A phenylalanine on one of the target's helices marks this site, and the starting nanobody gathers its CDR2 side chains around the ring. The target is a Stage 0 sporulation protein A homolog from Eubacteriales, possibly a single domain of it.

Target sequence: MAYRIGICDDDPTAAQGLRDMVADWAKDTGIPCDIRLFPSAEAFLFAYADEKSYDILLLDVEMSGMDGISLARHLRCDNCRAQIIFITSHFEFVGDGYEVDALHYLTKPVAAQKLHTVLTRAAKRLATEPPSLLISCEGEMRKIYESDILYAESFLHDLVIHTKDGEYRIKGNIS

Starting nanobody: DVQLQASGGGSVQAGGSLRLSCVASQNVNSFLNVGWYRQVPGSQRERVALIVYRATQYAGSVEGRFTISRDNAKNSIYLQMNNLKPEDSAVYYCRADLAREYWGQGTQVTVSS

Predicted complex (target, then binder):
Amino acid sequence: MAYRIGICDDDPTAAQGLRDMVADWAKDTGIPCDIRLFPSAEAFLFAYADEKSYDILLLDVEMSGMDGISLARHLRCDNCRAQIIFITSHFEFVGDGYEVDALHYLTKPVAAQKLHTVLTRAAKRLATEPPSLLISCEGEMRKIYESDILYAESFLHDLVIHTKDGEYRIKGNIS
Amino acid sequence: DVQLQASGGGSVQAGGSLRLSCVASQNVNSFLNVGWYRQVPGSQRERVALIVYRATQYAGSVEGRFTISRDNAKNSIYLQMNNLKPEDSAVYYCRADLAREYWGQGTQVTVSS
């Protein structure tokens, strides 16, 4: 089965360069890939809404409209588990990557060898990562492995997930 | 449990207008995406309009005639349909996304020649 790879960059030359590097990696490793380019975060989201099976995302951080960090946050809120690699000339955004469970940051100009190393790590992580949930808890995204869940209980306005490391409260108006 | 209740369908003559409403059981700002889809028997459900983040996309066949909107005070998503054509006849479904897709039960729109 082919990995589905999305590339979001509003510079068409940069996007094509990344596509060429990913295609070379796929050829060298023998891993079949379906690579799609998107000129904006919004263009990606319109396509993603009807086809939510992306495996790896290369996201330019600075795009007009919705930026790459905001895009990643939206995807994690939608329980998207794709491996996210940020492409950036702006190191000041590195801390935000932990909030969205990003795999790596690569600086522009992107070296093909570095990208290939990170793509290989992404592929290994996709094959071996245990099942998990992404939840929004008090404005922060948290990853909870299914094996760590002891039980869940509901209160009138909240769902509480009990894990071996603590409790996570998810607020709602459902009851 | 998120519930979406669609309404506002009915029969109308070609050239007429209808406004579809979809009332959500929670604040519509909490959803990442909201939209309207339609289906005729024997066909796949097709996108009519979708709002993602601050952007909106329409199917080419309805652009300029249909308008999607949301009203947070009423927990509602709307589709204003103007200059209706017989080809617009379908069951219309509202959609809202947050960690999973939620769908309304559908409302029938029938446009007569």
């Amino acid at each position: 089965m082919a990995y589905r790879i999305g590339i979001c960059d509003d510079d068409p030359t940069a996007a094509q360069g990344l596509r060429d590097m990913v295609a070379d990696w796929a050829k060298d490793t023998g891993i079949p890939c379906d690579i799609r380019l998107f000129p904006s975060a919004e263009a990606f989201l319109f396509a993603y809404a009807d086809e939510k099976s992306y495996d790896i995302l290369l996201l330019d951080v600075e795009m007009s409209g919705m930026d790459g960090i905001s895009l990643a946050r939206h995807l994690r809120c939608d329980n998207c588990r794709a491996q996210i690699i940020f492409i950036t000339s702006h190191f000041e955004f590195v801390g935000d990557g932990y909030e969205v469970d990003a795999l790596h940051y690569l600086t522009k100009p992107v070296a093909a060898q570095k990208l290939h190393t990170v793509l290989t790590r992404a592929a290994k992580r996709l094959a071996t990562e245990p099942p998990s949930l992404l939840i929004s808890c008090e404005g922060e995204m948290r990853k909870i492995y299914e094996s760590d869940i002891l039980y869940a209980e509901s209160f009138l306005h909240d769902l509480v997930i009990h894990t071996k490391d603590g409790e996570y409260r998810i607020k709602g108006n459902i009851s | 449990d998120v519930q979406l209740q669609a309404s506002g369908g009915g029969s109308v003559q070609a050239g007429g207008s209808l406004r579809l409403s979809c009332v959500a059981s929670q604040n519509v700002n909490s959803f990442l995406n909201v939209g309207w889809y339609r289906q005729v028997p024997g066909s796949q459900r097709e996108r009519v309009a979708l709002i993602v983040y601050r952007a909106t996309q329409y199917a080419g066949s309805v652009e300029g005639r249909f308008t999607i909107s949301r009203d947070n005070a009423k927990n509602s998503i709307y589709l204003q349909m103007n200059n209706l054509k017989p080809e617009d006849s379908a069951v219309y479904y509202c959609r809202a996304d947050l960690a999973r897709e939620y769908w309304g039960q559908g409302t029938q729109v029938t446009v007569s020649s």

Numbering runs sequentially along each chain, not by an antibody scheme. All structures and binding effects here are computed estimates that experiments would have to confirm.

The phenylalanine is target F46, met by binder L50, V52, A55 and Q57. Nearby, target D50 forms salt bridges with binder R47 and R95 and a hydrogen bond with binder Y37. Each trial makes one substitution in the parent sequence, meaning the best design so far.

Problem: What does V28->I, a small enlargement in CDR1, do to binding?

Solution: It is predicted to impair binding severely. Binder V28 has no stable contact with the target, and the isoleucine variant cannot be placed on the target with confidence, so contacts offer no explanation. The extra carbon may disturb the loop's shape. Valine stays.

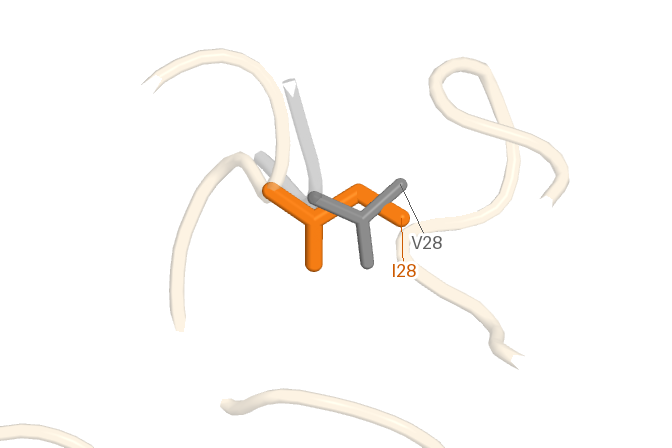
V28->I is overlaid on the earlier pose, old side chain gray and new orange, with no target residue (blue in other close-ups) near enough to draw. Dashes in these pictures mark polar contacts in a single prediction; a bond that most other predictions lack is treated as absent in the text.

Problem: L98->K puts a positive charge in CDR3. How does it fare?

Solution: This substitution is predicted to improve binding, and it enters the parent sequence. Leucine only grazes target C77, and lysine finds no lasting partner. Binder R100, however, gains a hydrogen bond to the backbone of target D165 and a contact with G166, so any benefit may be indirect, through how the loop sits.

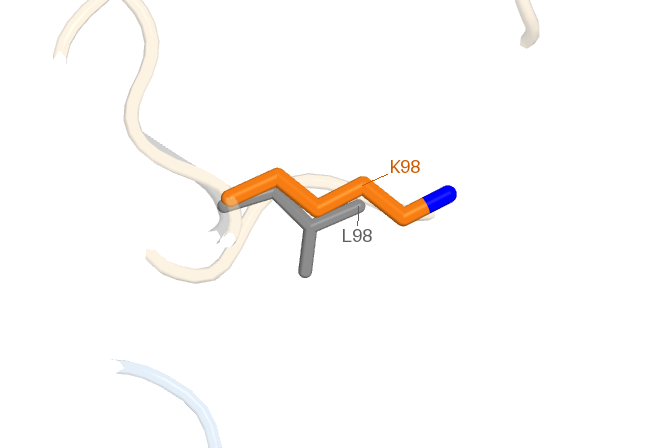
L98->K is shown with the old binder laid onto the new pose and no target residue close enough to draw.

Problem: What follows when Q57->E turns a CDR2 amide into an acid?

Solution: Predicted binding is essentially unchanged, and Q57 stays. Both side chains lie against target F46, which suggests that their shared length matters more than charge. Elsewhere, binder A99 gains a backbone hydrogen bond to target D78, while binder R100 lets go of target D165.

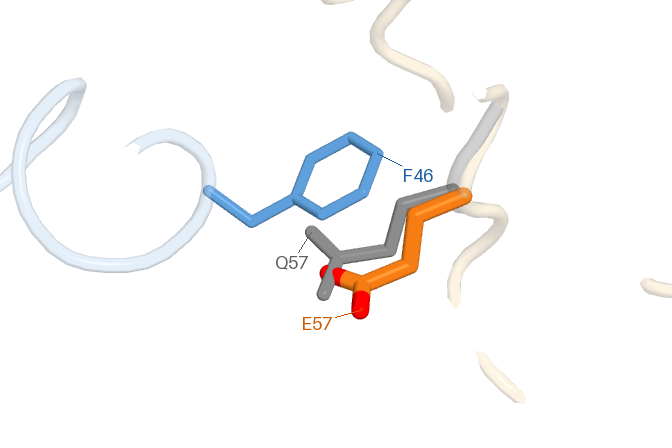
Q57->E is shown beside target F46.

Problem: How does A55->Q, a longer and more polar side chain in CDR2, compare?

Solution: Glutamine is predicted to impair binding, so alanine remains. It touches the same target residues as alanine, E42 and F46, without adding a hydrogen bond. A flexible polar group may cost more to hold here than it gives back.

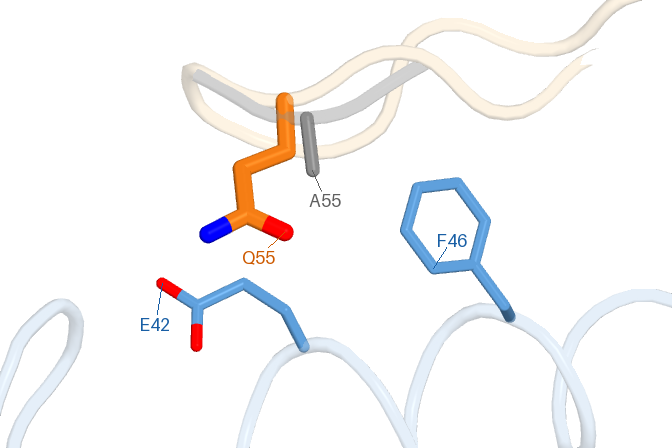
A55->Q appears with target E42 and F46.

Problem: A99->V adds a branched side chain to CDR3. What is the effect?

Solution: The change is predicted to impair binding and is set aside. Alanine lightly brushes target C77, D78 and N79, whereas valine rests against target D165 instead. The bulkier residue may fit poorly along the stretch from C77 to N79.

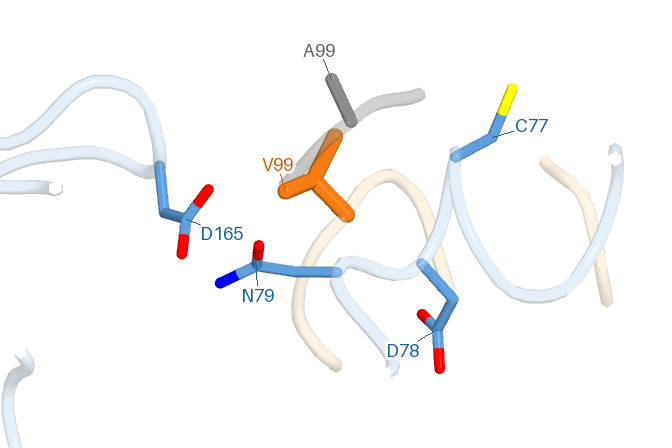
A99->V is drawn with target C77, D78, N79 and D165.

Problem: What happens when Q57->N keeps the CDR2 amide but shortens it?

Solution: Shortening is predicted to impair binding, and glutamine is retained. Asparagine still touches target F46, so the contacts do not clearly explain the loss. Since the equally long glutamate is tolerated in place of glutamine, reach toward the ring is a plausible factor.

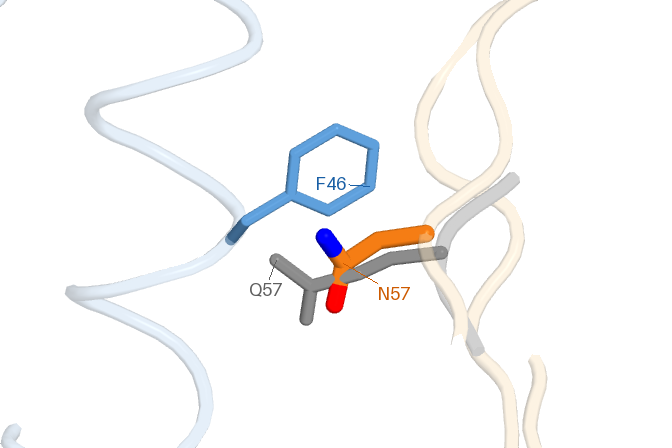
Q57->N is shown next to target F46.

Problem: N33->F exchanges a small amide in CDR1 for an aromatic ring. What results?

Solution: The ring is predicted to improve binding, and F33 is carried forward. Asparagine scarcely reaches target A49, while phenylalanine lies across L45, Y48 and A49. Covering this nonpolar helix surface probably outweighs the lost contact between binder L32 and target C77 and the lost hydrogen bond from binder R100 to target D165.

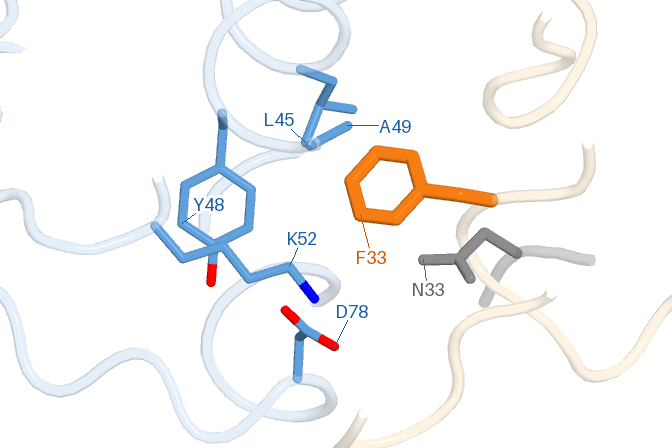
N33->F appears among target L45, Y48, A49, K52 and D78.

Problem: What comes of Y53->V, which replaces a CDR2 ring with a compact side chain?

Solution: Valine is predicted to improve binding and joins the parent sequence. Tyrosine contacts target M66, whereas valine meets both M66 and H74. In CDR3, binder K98 now touches target C77, and binder A99 settles against target D78 and N79. The smaller nonpolar residue may let this side of the nanobody sit closer.

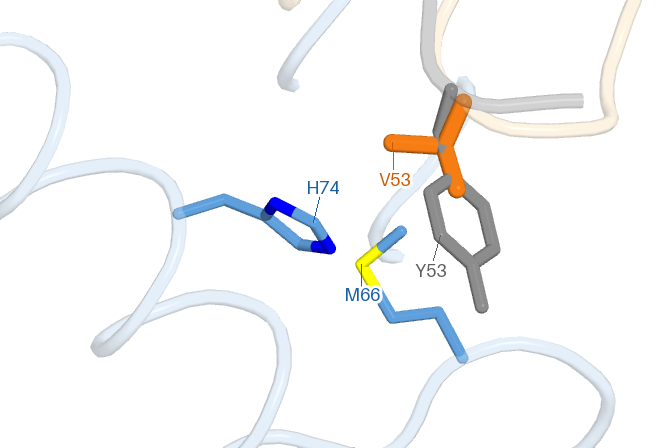
Y53->V is drawn with target M66 and H74.

Problem: With F33 and V53 in place, what does the reversal K98->L do?

Solution: It makes little difference to predicted binding, so K98 stays. Lysine touches target C77, and leucine touches C77 and D78, while binder F33 gains contact with target K52. The earlier advantage of lysine therefore seems to depend on the surrounding sequence, with no fixed need for a charge here.

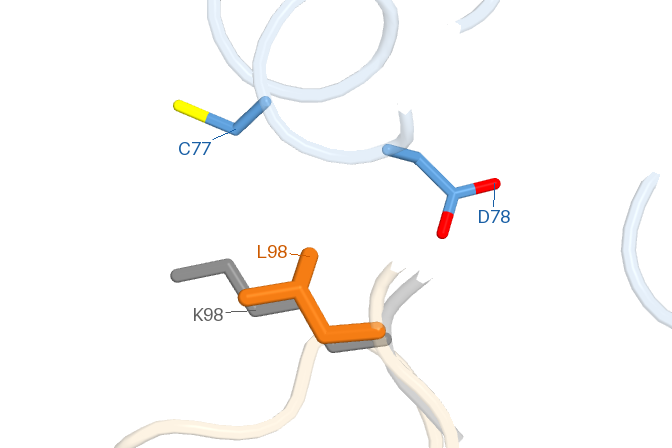
K98->L is shown beside target C77 and D78.

Problem: E101->Y trades a CDR3 acid for an aromatic residue. How does the design respond?

Solution: This trial is predicted to impair binding sharply, and E101 is kept. Glutamate has no persistent target contact, while tyrosine reaches target R142 and Y168. New salt bridges link binder R45 to target E138 and binder R95 to target E140, but binder K98 and A99 lose contact with target C77 and D78, respectively. The nanobody may be shifting into a less favorable arrangement despite its new partners.

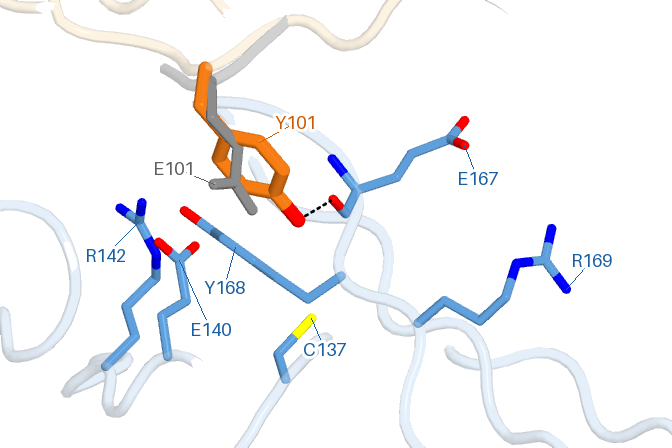
E101->Y is overlaid on the new pose, with target residues including E140, R142 and Y168.

Problem: What does F33->Y achieve by adding a hydroxyl to the CDR1 ring?

Solution: Binding is predicted to stay about level, and phenylalanine remains. Tyrosine keeps the contacts with target L45, Y48 and A49 and hydrogen-bonds to the backbone of L45 and A49. Those bonds may be offset by the cost of removing water from the hydroxyl, or by CDR3 contacts lost at target C77 and D78.

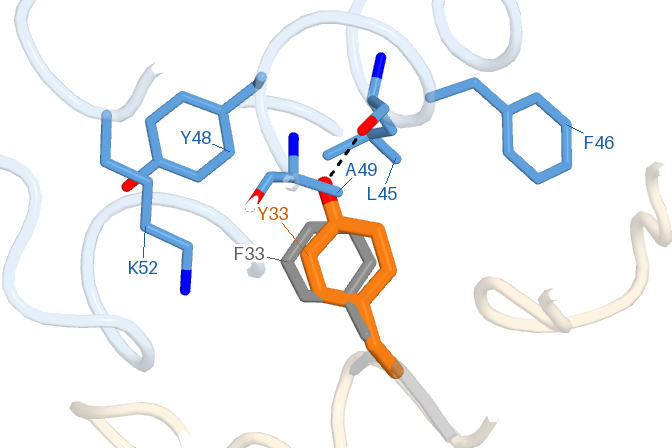
F33->Y is overlaid on the new pose, with target L45, F46, Y48, A49 and K52.

Problem: L50->F places a CDR2 ring beside target F46. What is the outcome?

Solution: The substitution is predicted to impair binding greatly, so leucine stays. Leucine contacts target F46, and phenylalanine extends to A49 as well. Binder E101 gains a salt bridge to target R142, but binder K98 and A99 lose their close fit with target C77, D78 and N79. Extra bulk at the center may tilt the nanobody away from that edge.

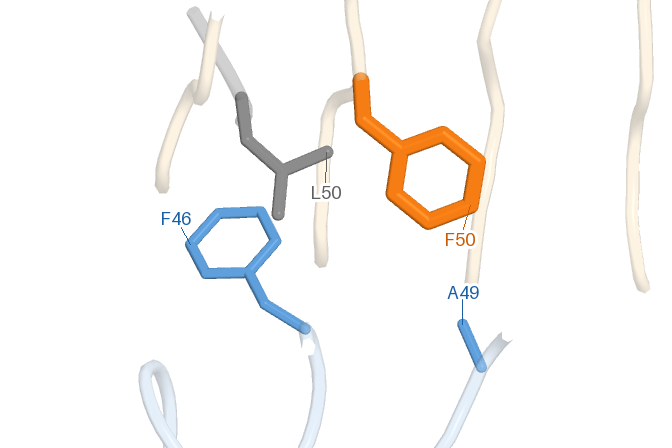
L50->F appears with target F46 and A49.

Problem: How does F33->W, a larger ring system in CDR1, compare?

Solution: Tryptophan is predicted to bind about as well, and the parent sequence is unchanged. It still covers target Y48 and A49, exchanges nonpolar contact with L45 for a hydrogen bond to its backbone, and reaches K52 and D78. Meanwhile binder L32 loses target D78, and binder A99 loses target N79. The position appears to accept aromatic rings of different sizes.

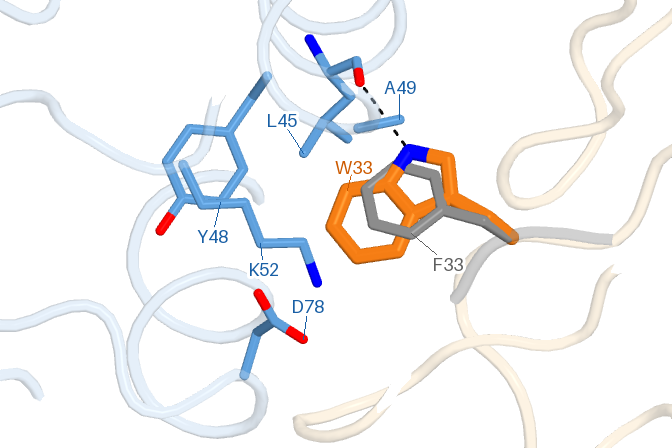
F33->W is overlaid on the new pose, with target L45, Y48, A49, K52 and D78.

Problem: What happens when F33->Q puts a flexible amide at the same position?

Solution: Glutamine is predicted to impair binding heavily and is not adopted. It keeps target A49 but gives up L45 and Y48, and CDR3 loses contacts along target C77 to N79. Both amides tried here fare worse than phenylalanine while the other rings match it, pointing to a need for a broad hydrophobic face.

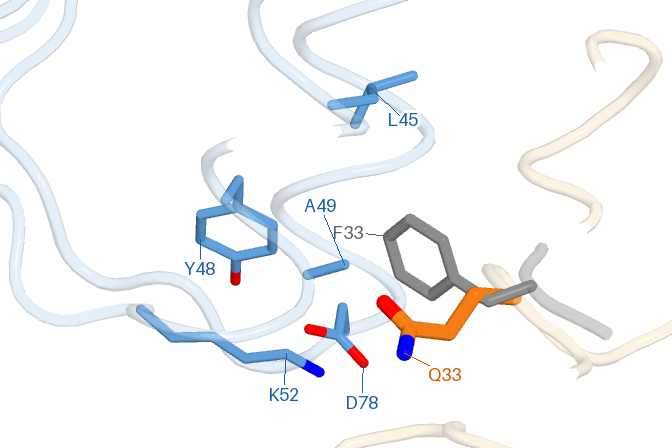
F33->Q is drawn among target L45, Y48, A49, K52 and D78.

Problem: A99->P constrains the CDR3 backbone. What does that do?

Solution: Proline is predicted to impair binding, leaving alanine in place. Both residues lie against target D78 and N79, but only alanine makes a backbone hydrogen bond to D78. Binder K98 also loses target C77. Proline's missing amide hydrogen or its restricted geometry could account for this.

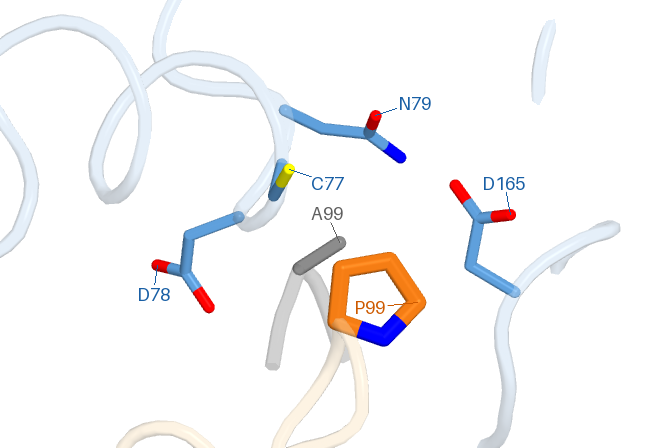
A99->P is overlaid on the new pose, with target C77, D78, N79 and D165.

Problem: What is the effect of V52->L, which lengthens a nonpolar CDR2 side chain?

Solution: The longer residue is predicted to impair binding, so V52 remains. Valine sits against target L45 and F46, and leucine keeps both while adding E42. No lost contact explains the result, though leucine may crowd the helix or bring nonpolar bulk too near the acid.

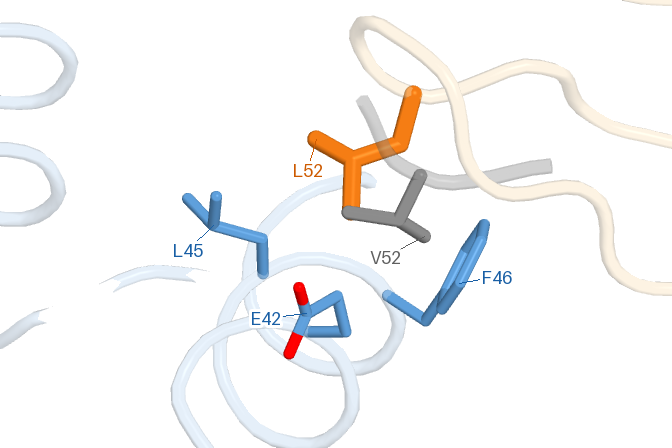
V52->L is shown with target E42, L45 and F46.

Problem: Binder R95, in CDR3, lies near both acidic D50 and basic K52 of the target. How does R95->I fare?

Solution: It is predicted to impair binding, and arginine stays. Isoleucine removes the possible repulsion from target K52, but also the salt bridge to D50 and the hydrogen bond to the A49 backbone, and it makes no consistent contact itself. Binder F33 also slips off target L45 and Y48. Arginine's polar bonds seem to outweigh the repulsion and help seat its neighbors.

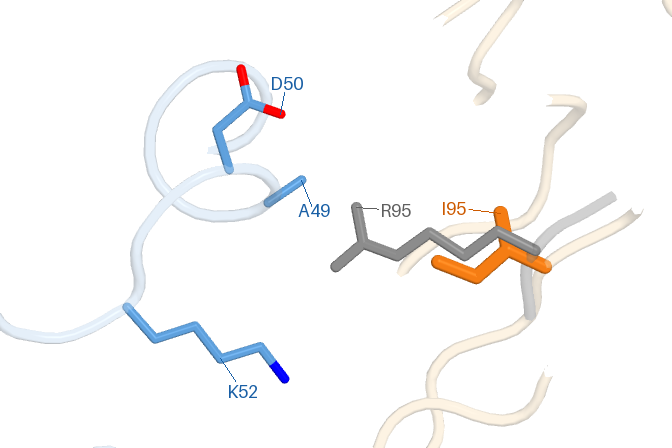
R95->I appears with target A49, D50 and K52.

The best design overall carries N33->F + Y53->V + L98->K. Together these are predicted to improve binding greatly over the start, and the interface is modelled with confidence.

Final nanobody: DVQLQASGGGSVQAGGSLRLSCVASQNVNSFLFVGWYRQVPGSQRERVALIVVRATQYAGSVEGRFTISRDNAKNSIYLQMNNLKPEDSAVYYCRADKAREYWGQGTQVTVSS

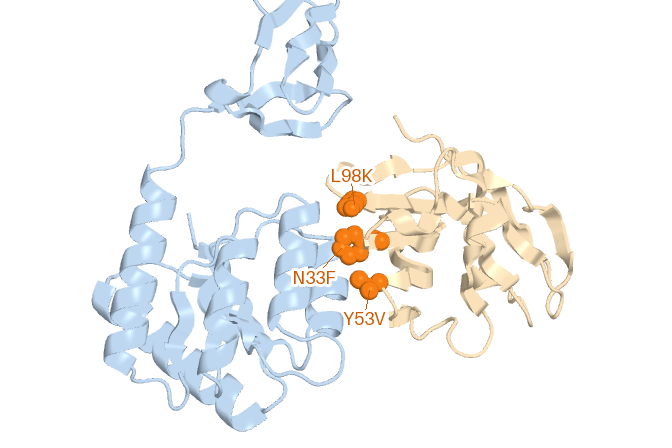
The final complex shows the target in pale blue and the binder in pale orange, with the side chains of N33->F + Y53->V + L98->K as orange spheres.

For this target, the predictions favor a binder that covers the helix surface at L45, F46, Y48 and A49 without crowding it. On the binder, that means an aromatic residue at position 33, where F, Y and W perform similarly, with leucine at 50, valine at 52, alanine at 55 and a side chain of glutamine's length at 57. A compact valine at 53 suits target M66 and H74 better than tyrosine does.

They also favor keeping binder R95 paired with target D50. Binder Y37 and R47 share that anchor, and binder D97 pairs with target K52, though these positions are untested. Along target C77 to N79, binder position 99 does best as a small alanine with its backbone free to hydrogen-bond, while 98 accepts lysine or leucine in the final setting.

The binder changes to avoid are an amide at 33, extra bulk at 28, 50, 52 or 55, asparagine at 57, isoleucine at 95, valine or proline at 99, and tyrosine at 101. Several of these add contacts and still lower predicted binding, so a new contact should be weighed against its effect on the rest of the interface.